# A nanobody against a helical face of a DUF721 protein

The target, a DUF721 domain-containing protein from a candidate division Zixibacteria bacterium: MAREPEKIGGLIAGYLDKLGFSSRLGKQEAVLHWSEIVGPRIAQETQAVRIDGDTLVVKVTQAAWRQQLSFLKGELLAKLDSKLEKGCIKDIRFI

The starting nanobody, numbered sequentially along its chain: EVQLVESGGGVVQPGGSLRLSCVASRIILSNRIIAWYRQTPGNQRDWLATIVPEGFMLYADSVKGRFTVSRDNAKNTVYLQMNSLRPEDTALYYCRDRNDDYWGQGTLVTVSS

Predicted structure:
Amino acid sequence: MAREPEKIGGLIAGYLDKLGFSSRLGKQEAVLHWSEIVGPRIAQETQAVRIDGDTLVVKVTQAAWRQQLSFLKGELLAKLDSKLEKGCIKDIRFI
Amino acid sequence: EVQLVESGGGVVQPGGSLRLSCVASRIILSNRIIAWYRQTPGNQRDWLATIVPEGFMLYADSVKGRFTVSRDNAKNTVYLQMNSLRPEDTALYYCRDRNDDYWGQGTLVTVSS
């Protein structure tokens, strides 16, 4: 059955903004859309699990990838800023 | 001493192409994370593209589809292929070793009629 969530989404977002929810929904886009933001190669080795304050927590399957991803943190933050509200995520923690 | 040297910059018309090279001495690039940046006067350096040892690449959304980063291990060289160039691509272009934070001195690209 067809839905119209994207046309109504602006009105719902405005209402949620009034209730103080908008910032948390923006950050949750990082968790929900991690794979689309970082691409399939990185997504294969990672899972965005939660937001702690302004930090995105990402689980990494292999230790060797954790070190390389830490060097790429600037690039990954840039991709997050491009897809999300700029500055919404200020850091990434790899666990 | 480690050195990264960019080359291949020049003047090109809009819609044109250039290939930049980043050649390294005293380090082996095949095991390094190498990134390209550009800078216009008065602004911060903007990240463009990164290639990692496993051979995958990341691109800033502003250049995805137009720029391609690649590596030639036999020549110890990383390339940035730039297609469909626009006047806003005019900048000083740098390569950077992300593992030990080495930078080249840059190569100038000018896109103008």

The site lay on the target's helices, where I42, W65, F71 and L72 offered nonpolar surface. In the nanobody's CDR2, F56 lay against target R41, I42 and W65, L58 against I42, and V52 against L72, while I33 of CDR1 met F71 and L72. Binder T50 and R98 engaged target E75, and framework residues W47 and D61 met the stretch from E75 to K83.

All structures and effects here come from computational prediction, and real binding may differ. Every swap was made in the nanobody, and each design was compared with the baseline, the best design up to that point, initially the starting sequence.

## CDR2 and the neighbouring loops

The first design combined A35->K, P53->Y and F56->R, and computed binding went down sharply. No reliable complex emerged. F56->R replaced an aromatic ring with a positive charge beside target R41, a plausible source of repulsion, but the other swaps also added bulk at the interface and could have shared the blame.

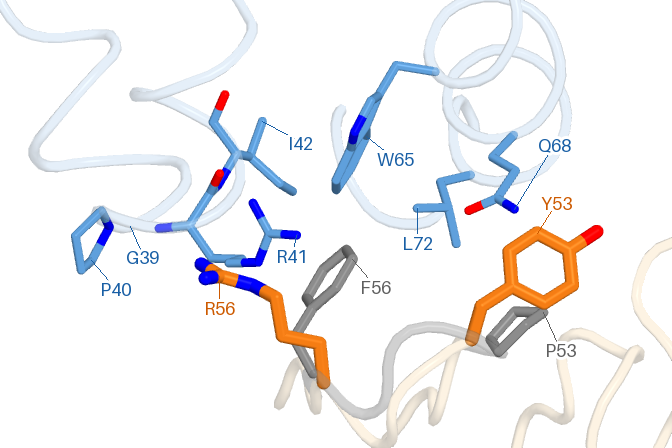
F56->R and P53->Y overlaid on the baseline pose near target R41, W65 and Q68, with old side chains gray, new ones orange and target residues blue. The close-ups each come from a single predicted structure, whose polar contacts are dashed; the discussion ignores those that don't recur across predictions.

P53->T, Y59->F and R98->F together were predicted to be strongly deleterious. The binding mode became uncertain. Binder R98 had formed a salt bridge with target E75 and a hydrogen bond to the backbone of F71, and a phenylalanine side chain can make neither. Y59 bonded to target K79 through its backbone, so its hydroxyl was a less obvious loss.

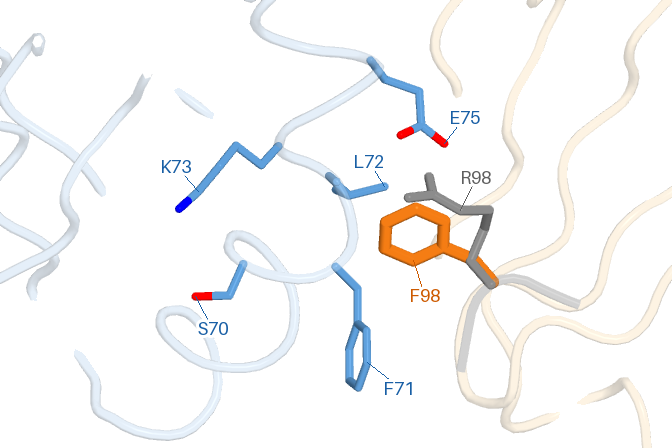
R98->F overlaid on the baseline pose near target F71 and E75.

V52->L alone was predicted to be neutral. Valine had touched only target L72, whereas the longer leucine also reached W65 and Q68. However, binder F56 lost W65 and T50 lost its packing against E75, so the gains and losses may have cancelled. The baseline stayed unchanged.

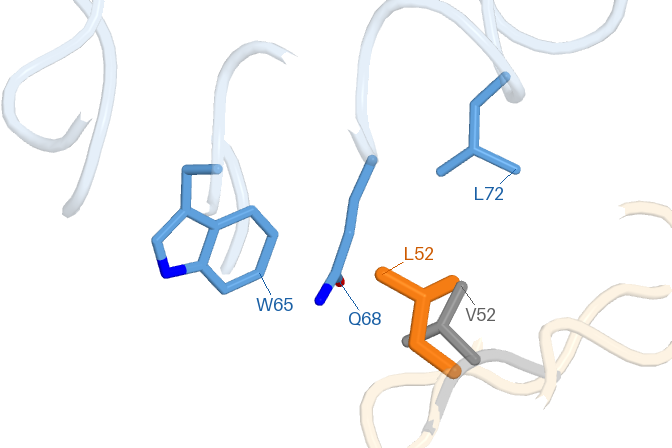
V52->L beside target W65, Q68 and L72.

A design with I33->A and F56->M was predicted to bind worse. Alanine offered less surface than the isoleucine that had covered target F71 and L72, and methionine replaced a flat ring with a flexible chain. Either could have loosened the nonpolar fit, though the model was too uncertain to tell.

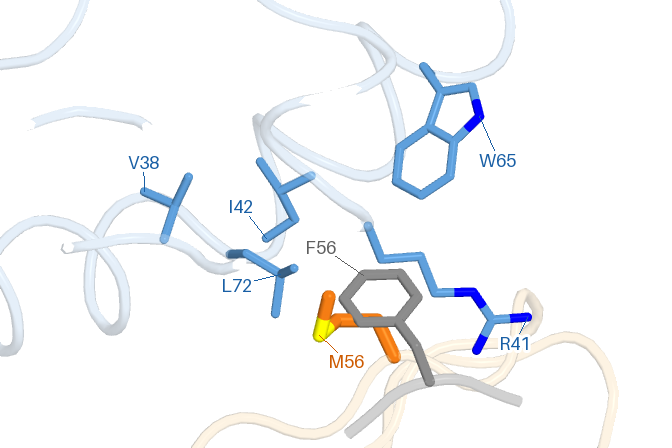
F56->M among target R41, I42, W65 and L72.

With V52->T, E54->D and M57->Q, computed binding went down. The nanobody was not placed with confidence. Threonine brought a hydroxyl to a nonpolar contact with target L72, and aspartate shortened the side chain that had hydrogen-bonded to target Q68. Binder M57 had made no lasting contact. The three effects could not be separated.

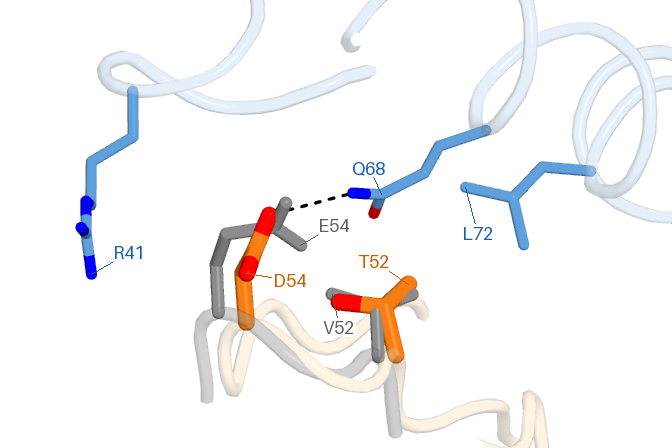
E54->D and V52->T near target R41, Q68 and L72.

The combination of I33->L, F56->S and N99->Q was predicted to weaken binding greatly. No dependable pose was found. Serine is far too small to cover target R41, I42 and W65 as F56 had, making it a likely culprit, although the other two swaps also altered side chains next to target F71.

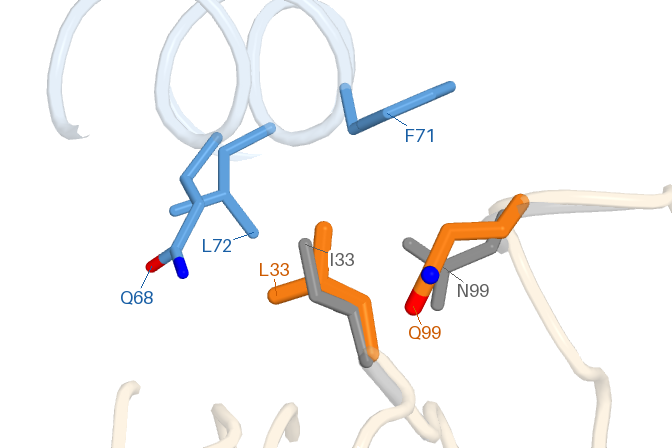
I33->L and N99->Q overlaid on the baseline pose near target F71 and L72.

I28->T, P53->S and G55->F left computed binding essentially unchanged. Position 28 remained off the interface, position 53 lost a faint contact with target Q68, and the new F55 only grazed target R41. Binder V52 gained contact with Q68 while E54 lost its hydrogen bond to it. These edge positions seemed tolerant, but the swaps were not kept.

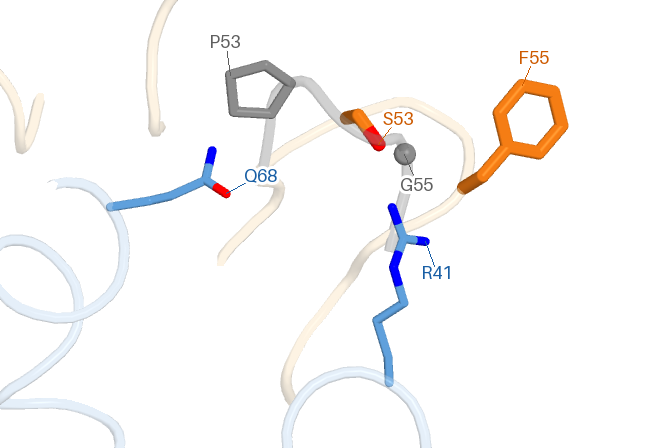
P53->S and G55->F near target R41 and Q68.

## The surface around target L72 and F71

Pairing V52->L with N99->G was predicted to be deleterious. The complex became poorly defined. Since V52->L alone had been neutral, glycine was the likelier cause: it removed a side chain that had brushed target F71 and may have made CDR3 more flexible.

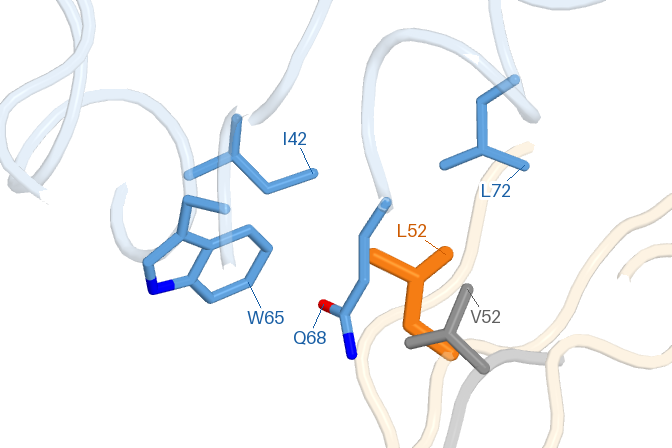
V52->L among target I42, W65, Q68 and L72.

N99->V by itself was also predicted to weaken binding. Asparagine's light contact with target F71 gave way to an uncertain pose, so simply making this position hydrophobic did not help. Valine is short and branches close to the backbone, which may have suited the loop poorly or left the ring out of reach.

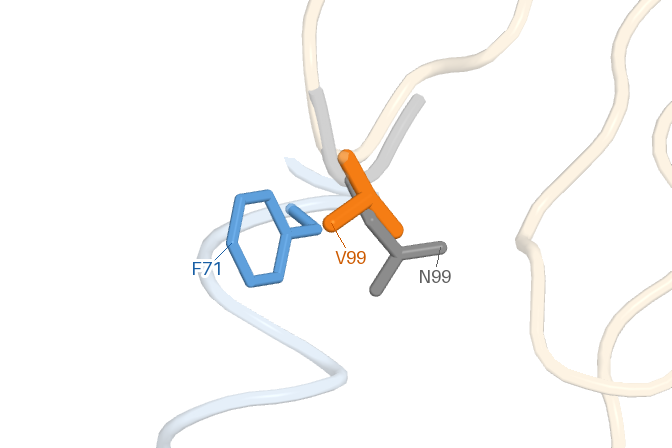
N99->V beside target F71.

## The patch around target I42

Computed binding went down steeply with L58->F. Leucine had rested against target I42, and with phenylalanine no convincing complex formed. The larger, rigid ring probably could not fit the same space.

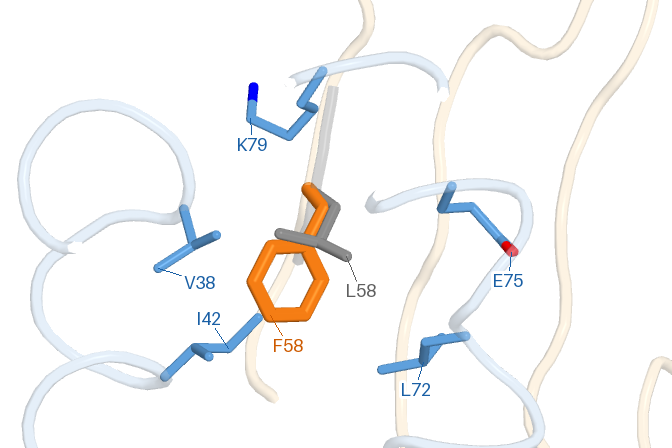
L58->F overlaid on the baseline pose near target V38, I42 and L72.

The F56->Y design was predicted to bind worse. Phenylalanine had nestled against target R41, I42 and W65, and one added hydroxyl was enough to make the pose unreliable. That group may have been crowded, or buried without a hydrogen-bonding partner.

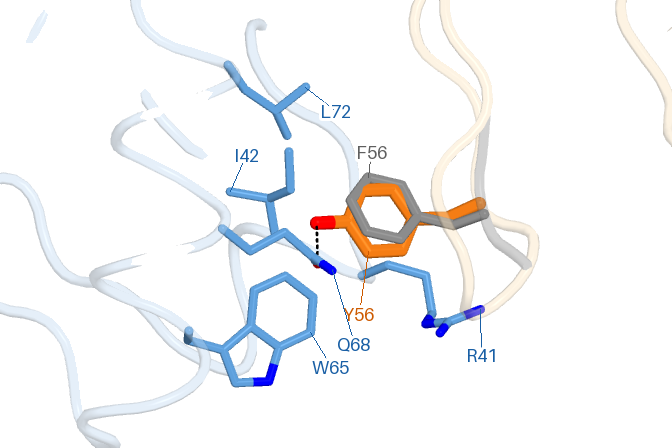
F56->Y among target R41, I42 and W65.

F56->Y together with L58->K was predicted to be severely deleterious. Again the model settled on no clear arrangement. The loss exceeded that of F56->Y alone, which implicated the lysine, presumably because it placed a charge where leucine had met the hydrocarbon side chain of target I42.

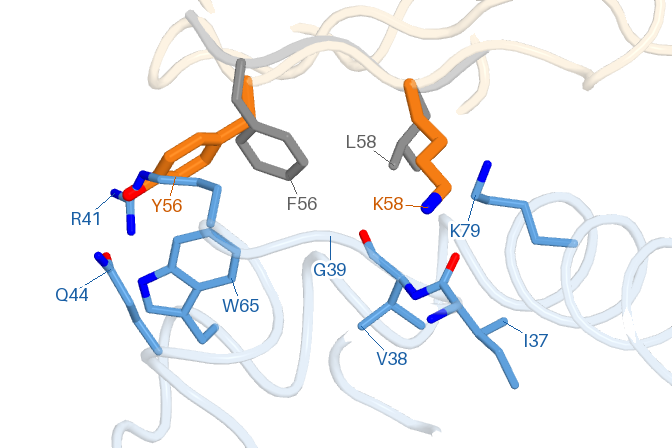
F56->Y and L58->K overlaid on the baseline pose near target V38, R41 and W65.

A design carrying F56->W, L58->Q and Y59->Q was predicted to bind far worse. Its placement was uncertain. It put a bulkier ring and a polar amide at the two positions that had covered target I42, and may have disturbed the backbone bond from binder position 59 to target K79. No single swap could be blamed.

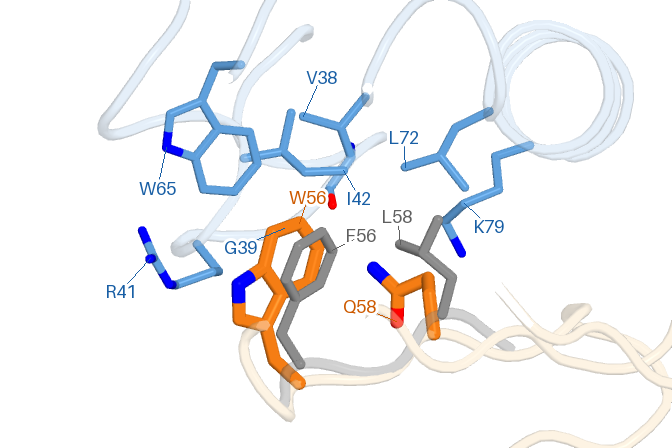
L58->Q and F56->W overlaid on the baseline pose near target R41, I42 and W65.

L58->V was predicted to weaken binding substantially. Although still nonpolar, valine is a carbon shorter and may have fallen short of target I42, and no well-defined pose remained. With both larger and smaller replacements faring badly, position 58 appeared to need leucine's particular shape.

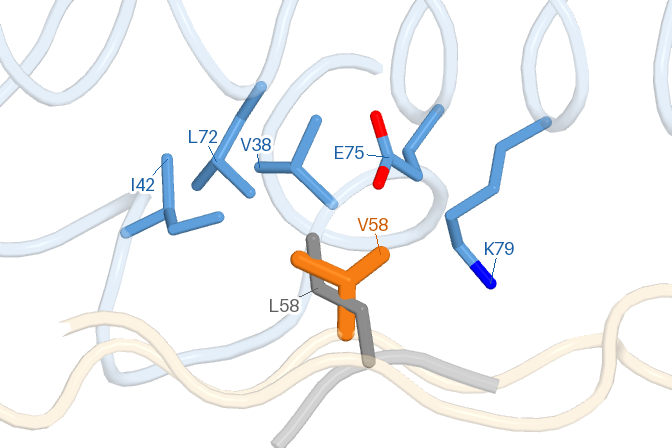
L58->V near target V38, I42 and L72.

## CDR3 and the edges of the interface

N99->Q, this time alone, was predicted to strengthen binding. Asparagine had only skimmed target F71, whereas glutamine settled against it. The extra methylene probably supplied reach that glycine and valine lacked. The earlier loss with this swap therefore likely came from I33->L, F56->S or both. This design became the baseline.

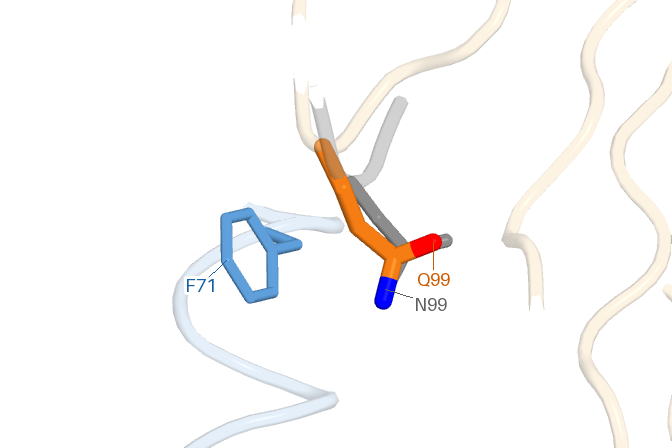
N99->Q beside target F71.

On that background, R98->N had a neutral predicted effect. Asparagine kept the hydrogen bond to the backbone of target F71 and replaced the salt bridge to E75 with a hydrogen bond. Elsewhere, binder F56 lost a contact with target L72, and D61 lost its salt bridge to K79. Hydrogen bonding thus seemed sufficient at position 98 without a positive charge, but the baseline kept arginine.

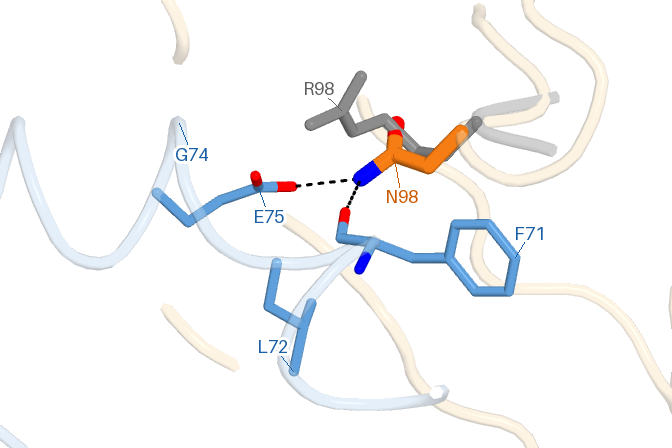
R98->N near target F71 and E75.

When V52->L, E54->D and R98->N were combined, computed binding went up. L52 maintained the contact with target L72, and N98 again bonded to E75 and the F71 backbone. Where E54 had hydrogen-bonded to target Q68, D54 formed a salt bridge with R41, while binder F56 lost contact with W65 and L72. The new charge pair was a plausible source of the gain, since the other two swaps had been neutral separately. However, E54->D was never tested alone and had appeared in a poorer design with V52->T and M57->Q. All three swaps entered the baseline.

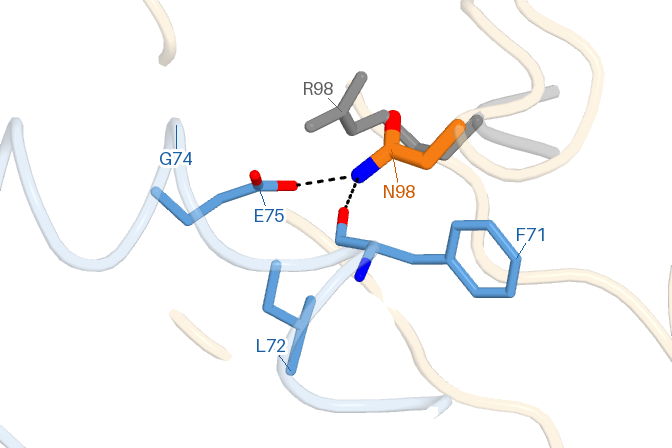
R98->N, one of this design's swaps, near target F71, L72 and E75.

Adding I28->T and M57->T was predicted to be beneficial. Neither position touched the target consistently before or after, so the contacts did not explain the gain. An effect on loop conformation was possible, but could not be assigned to either threonine. Both were carried into the baseline.

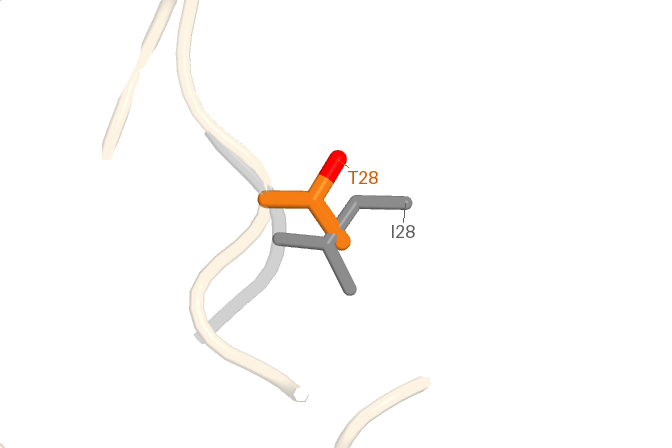
I28->T, with no target residue close enough to be drawn.

A35->R with N98->I was predicted to bind much worse. No trustworthy pose survived. Isoleucine, like phenylalanine earlier, could not supply the side-chain hydrogen bonds to target E75 and the F71 backbone. Arginine, like lysine earlier, might have paired with E75 but may have been too large for alanine's place. Either swap could have been responsible, and the baseline stood.

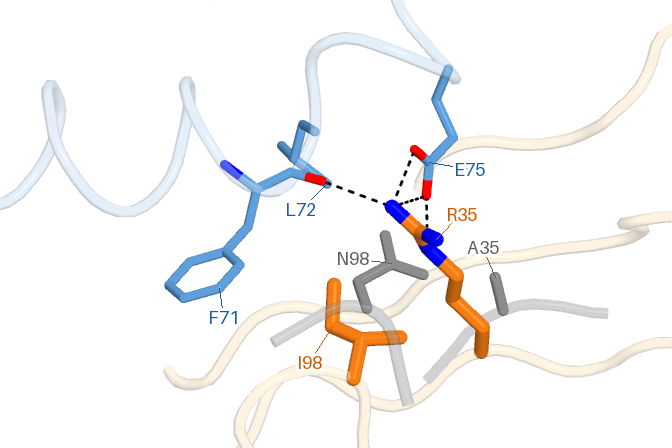
A35->R and N98->I near target F71, L72 and E75.

## The whole interface

The best design carried I28->T, V52->L, E54->D, M57->T, R98->N and N99->Q. It was predicted to bind far better than the starting nanobody, with a confidently modelled interface in which binder F56 again touched target W65.

Its sequence: EVQLVESGGGVVQPGGSLRLSCVASRITLSNRIIAWYRQTPGNQRDWLATILPDGFTLYADSVKGRFTVSRDNAKNTVYLQMNSLRPEDTALYYCRDNQDDYWGQGTLVTVSS

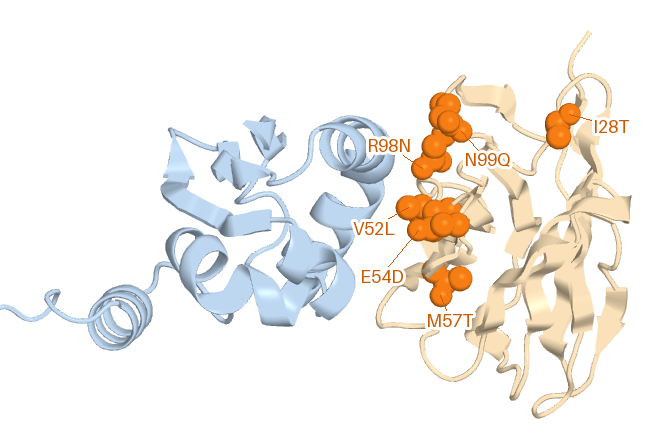
The final complex, with the target pale blue, the nanobody pale orange and the side chains that differ from the start as orange spheres.

The predictions favored a closely fitted nonpolar centre: phenylalanine at binder position 56 against target R41, I42 and W65, and leucine at 58 against I42 and L72. Every design altering either position lowered computed binding. Position 52 accepted valine or leucine against target L72, while target F71 was best served by retaining binder I33 and placing glutamine at 99.

Around that centre, the predictions favored polar partners: asparagine or arginine at 98 for target E75 and the F71 backbone and, less certainly, aspartate at 54 for target R41. Binder W47, T50, the backbone of Y59 and D61 held the target's E75 to K83 stretch in both the starting and final models, though none was tested alone.

The predictions argued against changing size or polarity at 56 and 58, and against valine or glycine at 99. Hydrophobic side chains at 98 and long basic ones at 35 also looked best avoided, although they were only tried alongside other swaps.